A nanobody against a DUF7696 family protein

The target is a DUF7696 family protein from Geminicoccus, and the sequence used may be just one domain of it.

Target sequence: MTGIKVRSELSDEPVDIYSEAWRHECECRYVLDGLHSKESRNRWLYGSPDGAQPADGNFPRGCVAKIRGVEAADRIKAGVLDIIQSRKTRAAASS

The binder is a nanobody, and both chains are numbered sequentially rather than by an antibody scheme.

Starting design: DVQLVESGGGLVQPGGSLRLSCAASESILRYGRMAWYRQGPGEQRELVAVIRSTGNTKYADSVKGRFTISRDNAKNMVYLLMSNLRPEDTAVYYCNRYDEGPWGQGTQVTVSS

Backbone model:
């Protein structure tokens, strides 16, 4: 069970690259780095640019909330926001 | 906009304990990291504790070992458990999305005999 560890942007701790924690972080990084706006990320996760739950409770096809459930979408959104905050902190310190 | 409401403050004797609560207007699962800050009389607001979306925590040196930040996703709450309180912990305590305004009214903690 020995694995390669990398520094996690989510936890700020070493994480095994074969772990679920790292797989989750990689998904968050993909959403953040592959989608260039808050609205695009919300559309990917929730099917709408503001991330609101549809009035009838039925998320649009193709979004994470519909395919995997709203909790999965929420977890990814939280991870994306956490990484954004880490990068803002590093950018401010480098100035 | 997100609304965060702090509660649970009060008057307590040195060595005592309090648990502060932070109620959010929407799911805290969507916020990323959350933090507690405090501002004493005539002082600047200072970071006290942080909890990341992963559950990992970090504390100011002045409170390490005495304070515990936690979150309860089912209740949509963030907590600060304060133990072994000292007079210098007297402050208004705020919860926030890691230094992102706007700030709530806070909850007063007073540690005095």
């Amino acid at each position: 069970m020995t694995g390669i560890k990398v520094r996690s942007e989510l936890s700020d701790e070493p994480v095994d690259i074969y772990s679920e924690a790292w797989r989750h972080e990689c998904e968050c990084r993909y959403v953040l780095d592959g989608l260039h706006s808050k609205e695009s990320r919300n559309r990917w996760l929730y099917g709408s640019p503001d991330g609101a739950q549809p009035a009838d409770g039925n998320f649009p096809r193709g979004c994470v909330a519909k395919i995997r459930g709203v909790e999965a979408a929420d977890r990814i959104k939280a991870g994306v926001l956490d990484i954004i905050q880490s990068r803002k902190t590093r950018a401010a310190a480098s100035s | 906009d997100v609304q965060l409401v702090e509660s649970g403050g009060g008057l307590v004797q040195p060595g005592g304990s309090l648990r502060l609560s932070c109620a959010a207007s929407e799911s805290i699962l969507r916020y990323g990291r959350m933090a507690w800050y405090r501002q004493g009389p005539g002082e600047q607001r200072e970071l006290v504790a942080v909890i990341r979306s992963t559950g990992n925590t970090k504390y100011a040196d002045s409170v390490k070992g005495r304070f515990t930040i936690s979150r309860d996703n089912a209740k949509n709450m963030v907590y600060l458990l304060m133990s072994n309180l000292r007079p210098e912990d007297t402050a208004v305590y705020y919860c926030n999305r890691y230094d992102e305004g706007p700030w709530g009214q806070g909850t007063q903690v007073t540690v005095s005999s």

The site combines a helical stretch of the target, from Asp74 to Ser86, with a loop and strand from Glu9 to Glu13. The binder's CDR1 lies along the helix, and its CDR2 meets both parts. All structures and binding outcomes here are predicted by computation, not measured. Each design is compared with its parent, the best design up to that point.

1. What does Leu29Ser do? The binder's Leu29, in CDR1, rests against the target's Asp74. Predicted affinity increases, and this design becomes the parent. Ser29 still touches Asp74, and a small polar side chain probably suits that carboxylate better than a greasy one.

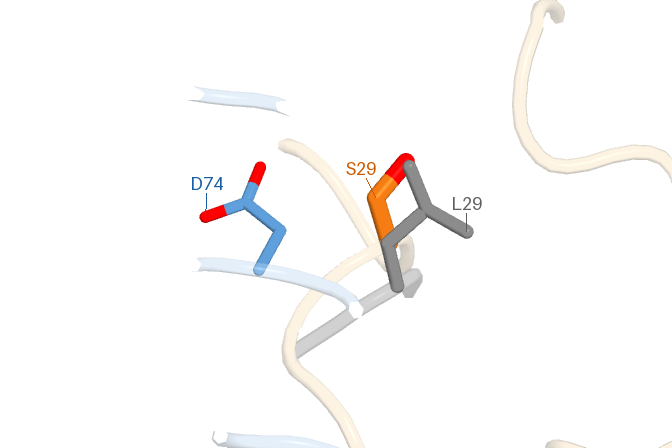
Leu29Ser beside Asp74, with the old side chain gray, the new one orange and target residues blue. Only one of the repeated predictions is pictured each time, with dashes for its possible hydrogen bonds; a bond that most other predictions lack is treated as absent in the text.

2. How does Arg33Pro fare? The binder's Arg33, in CDR1, forms a salt bridge and hydrogen bonds with the target's Asp82, lies against Gln85 and bonds to Ser86. Predicted binding is essentially unchanged, so the parent stays. Proline gives up the polar bonds but packs against Leu81, Asp82 and Gln85. That packing, plus a new salt bridge from the binder's Arg52 to Asp12, may compensate.

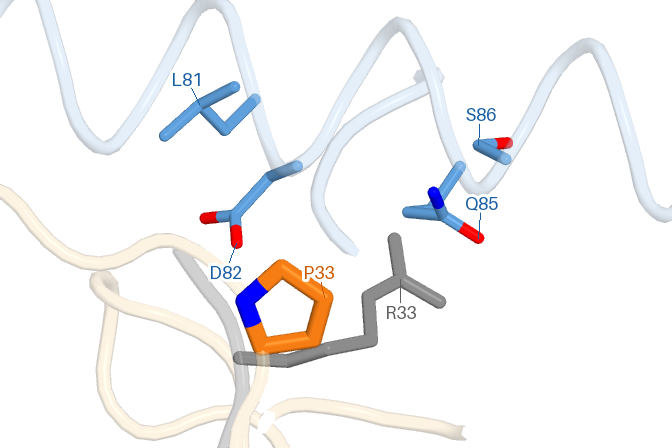
Arg33Pro with target Leu81, Asp82, Gln85 and Ser86.

3. What comes of Thr54His/Asn56His? In the binder's CDR2, Thr54 touches the target's Leu10 and Ser11, and Asn56 touches Ser11. Predicted affinity decreases sharply, and the pair is dropped. His54 keeps only Leu10, while His56 stays on Ser11. The rings may fit poorly against this loop, but neither can be blamed individually.

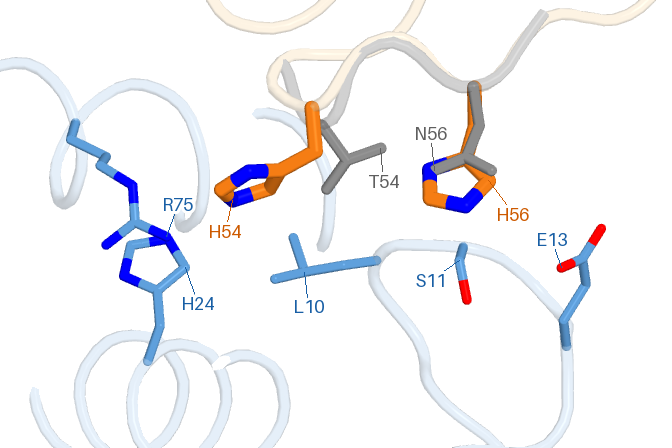
Thr54His/Asn56His with target Leu10, Ser11, Glu13 and His24.

4. What is the effect of Gly32Ala? The binder's Gly32, in CDR1, only grazes the target's Ala78, Leu81 and Asp82. The swap is predicted to impair binding and is not kept. Ala32 presses on Leu81 and Asp82, and the backbone of neighboring Arg33 loses its hydrogen bond to Asp82. Even a methyl group may disturb the loop's close approach to the helix.

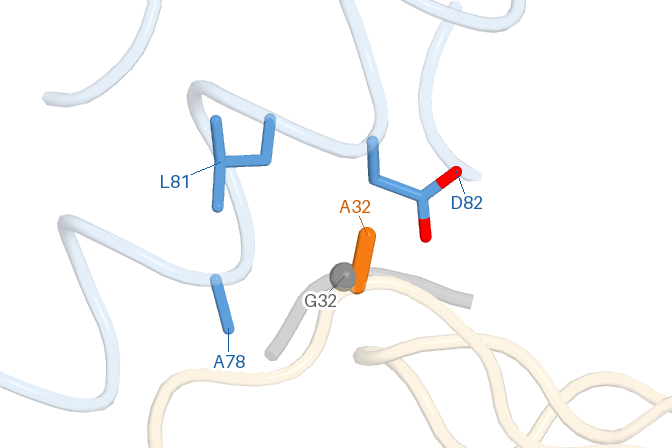
Gly32Ala with target Ala78, Leu81 and Asp82.

5. What happens with Tyr31Phe? The binder's Tyr31, also in CDR1, brushes the target's Ala78 and Leu81. Predicted binding is improved, and Phe31 joins Ser29 in the parent. The ring makes the same faint contacts, so these do not explain the gain. Shedding a hydroxyl near nonpolar residues may help.

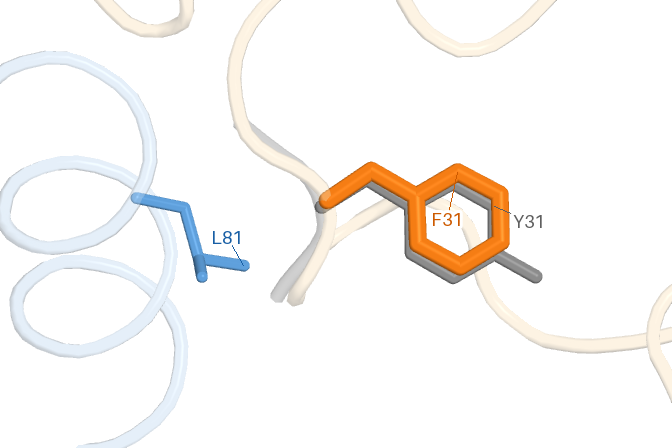
Tyr31Phe beside target Leu81.

6. Where does Arg52Tyr lead? The binder's Arg52, in CDR2, hydrogen-bonds to the target's Ser86 and to the backbone of Glu9 and Leu10, and it lies against Ser11. Predicted affinity holds about level, and the parent is retained. Tyr52 keeps Ser11 and bonds to Asp12, while the binder's Lys58 gains a bond to the Asp12 backbone but nears the like-charged Arg7. Gains and losses seem to cancel.

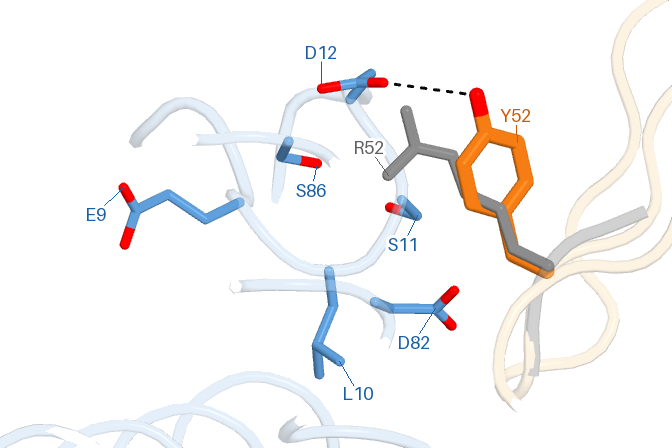
Arg52Tyr with target Glu9 to Asp12 and Ser86.

7. How about Arg52Phe? This replaces the same arginine, with its bonds to the target's loop and Ser86. Predicted binding is again about the same, and Arg52 stays. Phe52 simply rests on Ser11, while the binder's Arg33 and Lys58 pick up bonds to the backbone of Leu10 and Asp12, respectively. Other residues can apparently supply the polar contacts.

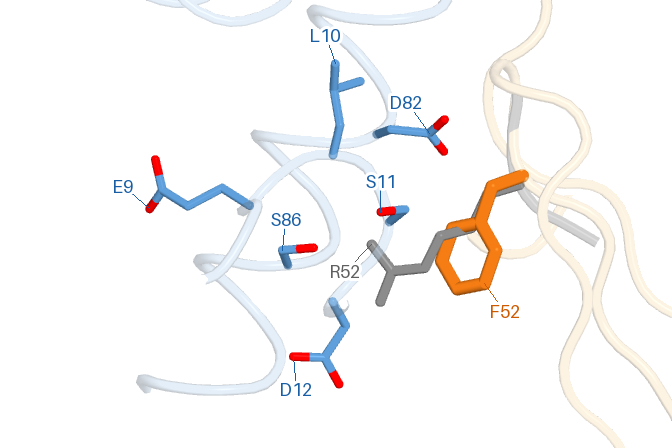
Arg52Phe with target Glu9 to Asp12 and Ser86.

8. What does Thr54Arg bring? In this parent, the binder's Thr54 touches only the target's Leu10. The swap is expected to reduce affinity and is set aside. Arg54 leaves Leu10 for His24, and the binder's Arg33 loses hydrogen bonds to Asp82. The long, charged side chain seems unable to settle where threonine sat.

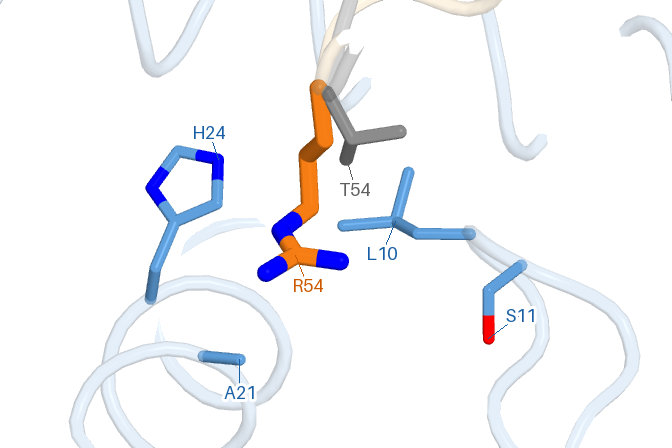
Thr54Arg with target Leu10, Ser11, Ala21 and His24.

9. How does Arg30Lys/Gly32Ala turn out? The binder's Arg30, in CDR1, forms a salt bridge with the target's Asp74, packs against Tyr46 and bonds to the Gly51 backbone, while Gly32 skims the helix. Predicted binding is greatly reduced, and neither swap is kept. Lys30 touches Asp74 and Lys77 but loses the salt bridge, Tyr46 and Gly51. Ala32 again presses on Leu81 and Asp82. Alanine alone cost less in an earlier parent, so lysine probably adds to the damage.

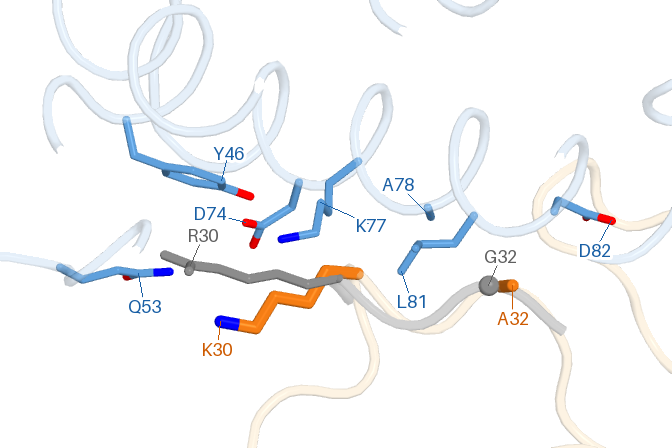
Arg30Lys/Gly32Ala with target Tyr46, Asp74, Lys77, Leu81 and Asp82.

10. What follows from Arg52Leu? The binder's Arg52 lies on the target's Ser11 and bonds to Glu9, Leu10 and Ser86. Predicted affinity hardly moves, leaving the parent in place. Leu52 keeps only Ser11, and the binder's Arg33 and Lys58 again find backbone partners, here Leu10 and Ser11. Contact with Ser11 is what every residue tried here shares, which suggests that the charge is dispensable.

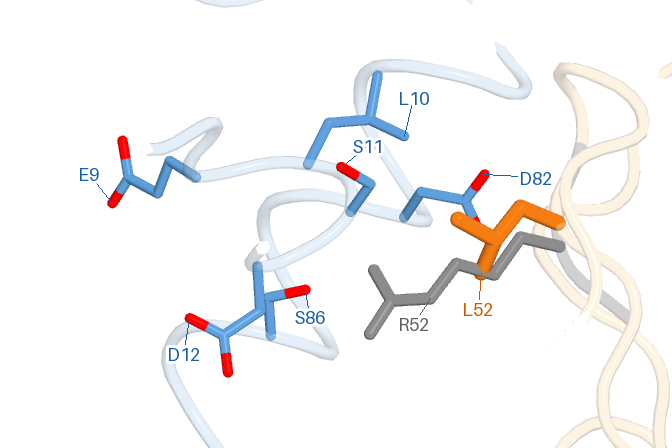
Arg52Leu with target Glu9 to Asp12 and Ser86.

11. What does Arg30Ser/Arg33Asn do? These binder arginines form salt bridges with the target's Asp74 and Asp82, respectively. Predicted affinity decreases, so both arginines remain. Ser30 touches Asp74 and Lys77 but not Tyr46 or Gly51, and Asn33 keeps only its backbone bond to Asp82. Shorter, neutral side chains probably leave too much of the site unengaged, though the cost cannot be divided between them.

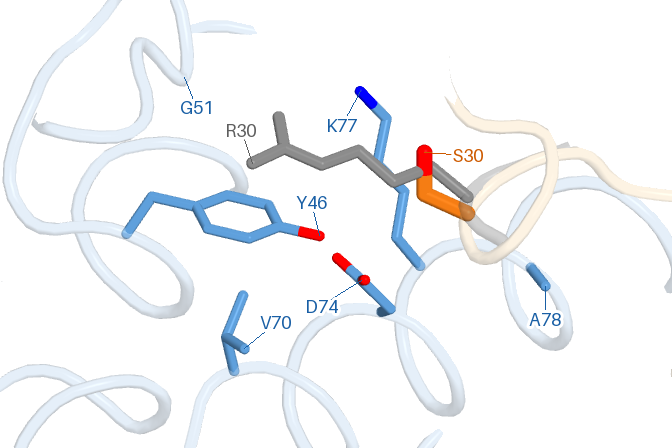
The Arg30Ser swap with target Tyr46, Gly51, Asp74 and Lys77.

12. How does Arg33Lys/Arg52Phe compare? The binder's Arg33 holds the target's Asp82, Gln85 and Ser86, and Arg52 bonds to the loop and Ser86. The pair is predicted to impair binding severely and is discarded. Phe52 rests on Leu10 and Ser11. Lys33 keeps hydrogen bonds to Asp82 and Ser86 but loses the salt bridge and Gln85. Phe52 alone was neutral, which points to lysine or the combination. Since the tolerated proline also lacked the salt bridge, losing Gln85 may matter more.

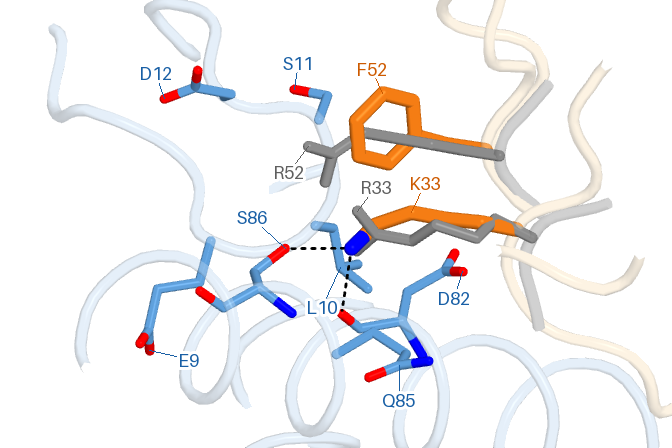
Arg33Lys/Arg52Phe with target Leu10, Ser11, Asp82, Gln85 and Ser86.

13. What is the result of Thr54Tyr? The binder's Thr54 sits against the target's Leu10. Predicted binding is much reduced, and threonine stays. Tyr54 bonds to Glu20 and the Ala21 backbone and packs against Ala21 and His24, but it leaves Leu10, and the binder's Arg33 loses its backbone bond to Asp82. As with arginine, a large side chain reaching away from the loop appears to cost more than its new contacts repay.

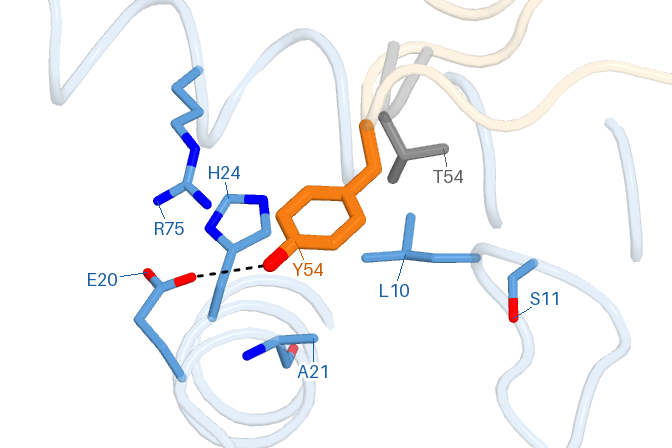
Thr54Tyr with target Leu10, Glu20, Ala21 and His24.

14. What happens with Gly32Ala/Arg52Tyr? The binder's Gly32 lies lightly on the target's helix, and Arg52 bonds to the loop and Ser86. Predicted affinity decreases steeply, and the design is dropped. The binder cannot be placed reliably, so there are no contacts to interpret. Earlier single swaps make alanine the likelier cause, although the combination may worsen it.

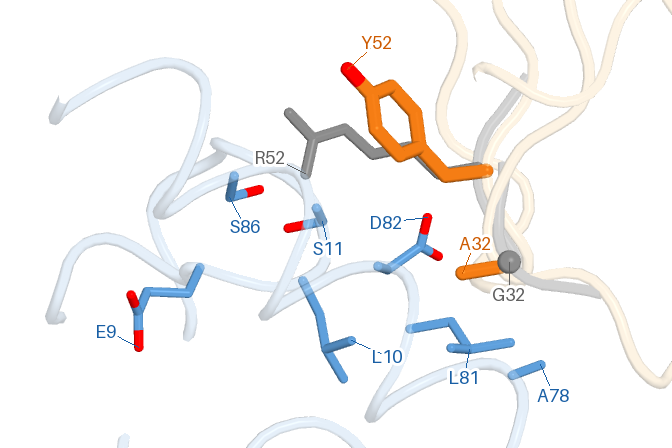
Gly32Ala/Arg52Tyr laid onto the parent's pose, with target Leu10, Ser11, Leu81 and Asp82.

15. What comes of Arg30Glu? The binder's Arg30 links the target's Asp74, Tyr46 and Gly51. This swap is expected to reduce affinity greatly and is not kept. No dependable pose emerges. Glutamate would replace a salt bridge with a negative charge facing Asp74, so repulsion plausibly compounds the loss of arginine.

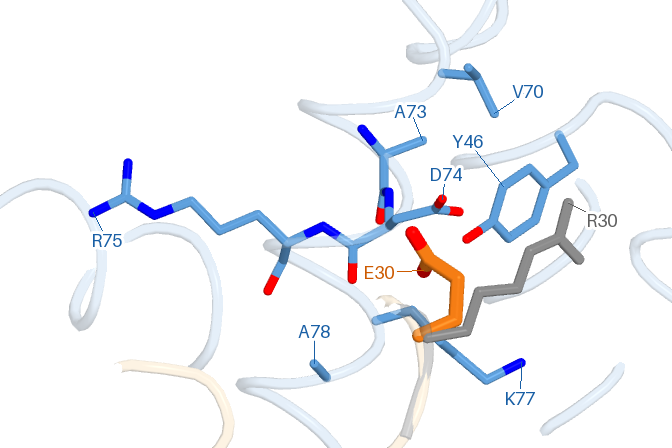
Arg30Glu laid onto the parent's pose, with target Tyr46, Asp74 and Lys77.

16. How does Glu100Trp fare? The binder's Glu100, in CDR3, makes only glancing contact with the target's Gln85. Predicted binding is strongly reduced, and the parent stands. The binder's position becomes uncertain, and so faint an original contact does not explain why. Tryptophan might crowd the interface edge or alter the shape of CDR3.

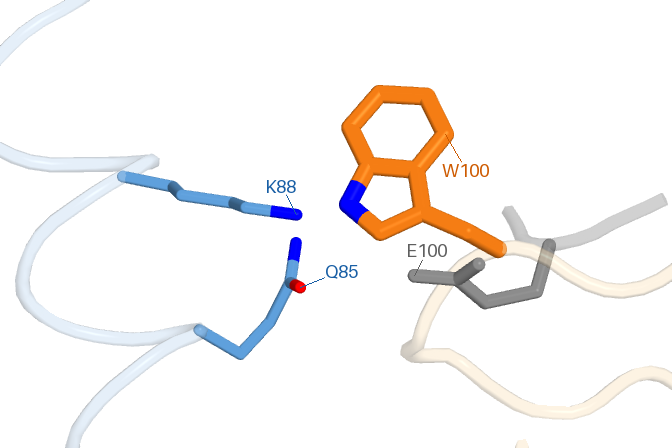
Glu100Trp laid onto the parent's pose, with target Gln85 and Lys88.

17. Where does Arg30Ile/Lys58Arg lead? The binder's Arg30 engages the target's Asp74, Tyr46 and Gly51, while Lys58, in CDR2, forms a salt bridge with Asp12. Predicted affinity decreases by a wide margin, and both swaps are left behind. Arg58 keeps its salt bridge and bonds to the Asp12 backbone, whereas Ile30 merely touches Asp74 and Lys77. Losing Arg30 is the likelier cause, though neither swap is tested alone.

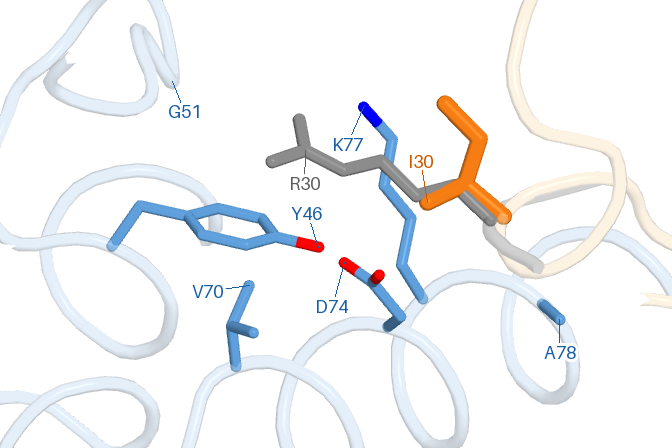
The Arg30Ile swap with target Tyr46, Gly51, Asp74 and Lys77.

18. What does Arg52Tyr/Thr54Ile do? The binder's Arg52 bonds to the target's loop and Ser86, and Thr54 touches Leu10. The pair is expected to enhance affinity greatly, and both swaps are kept. Tyr52 lies against Ser11 and Asp12 and bonds to Asp12, while Ile54 covers Leu10 and Ser11. The binder's Arg33 gains a salt bridge to Asp12, and Asn56 gains contacts with Ser11 and Glu13. Isoleucine, branched like threonine but nonpolar, probably fits Leu10 well. Tyr52 alone was neutral and Ile54 is never tried alone, so the gain may come from isoleucine or from the pairing.

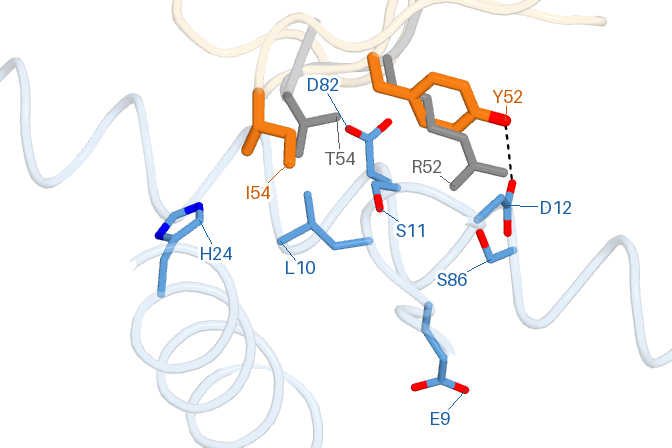
Arg52Tyr/Thr54Ile with target Glu9 to Asp12, His24 and Ser86.

The best design overall carries Leu29Ser/Tyr31Phe/Arg52Tyr/Thr54Ile. Its predicted binding is far better than that of the starting design, and its interface is modelled with confidence.

Final design: DVQLVESGGGLVQPGGSLRLSCAASESISRFGRMAWYRQGPGEQRELVAVIYSIGNTKYADSVKGRFTISRDNAKNMVYLLMSNLRPEDTAVYYCNRYDEGPWGQGTQVTVSS

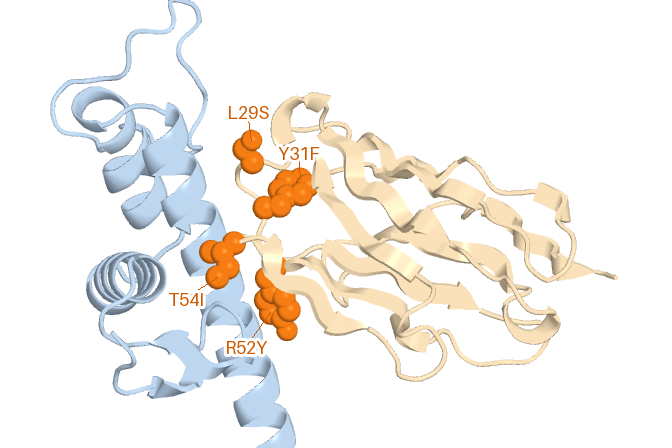
The whole final complex, with the target pale blue, the binder pale orange and side chains that differ from the start as orange spheres.

Along the target's helix, the predictions favor arginine at binder position 30, where it reaches Asp74, Tyr46 and Gly51. Every design that replaces it fares worse, even with lysine. They also favor a small polar serine at 29, phenylalanine at 31 and glycine at 32. Arg33 ties Asp82 to Asp12 and touches Gln85, although proline was tolerated in an earlier parent. The binder's Ser53 on Ala78 and Asp82, and Tyr98 on Gln85, also contribute contacts but were never varied.

At the target's loop and strand, the predictions favor Tyr52 together with a compact, nonpolar Ile54 on Leu10 and Ser11, flanked by the polar Asn56 and Lys58 at Glu13 and Asp12. Position 52 accepts aromatic or aliphatic residues when changed alone. The swaps to avoid are a negative charge at 30, even a methyl group at 32, arginine or tyrosine at 54, paired histidines at 54 and 56, lysine at 33 alongside Phe52, and tryptophan at 100.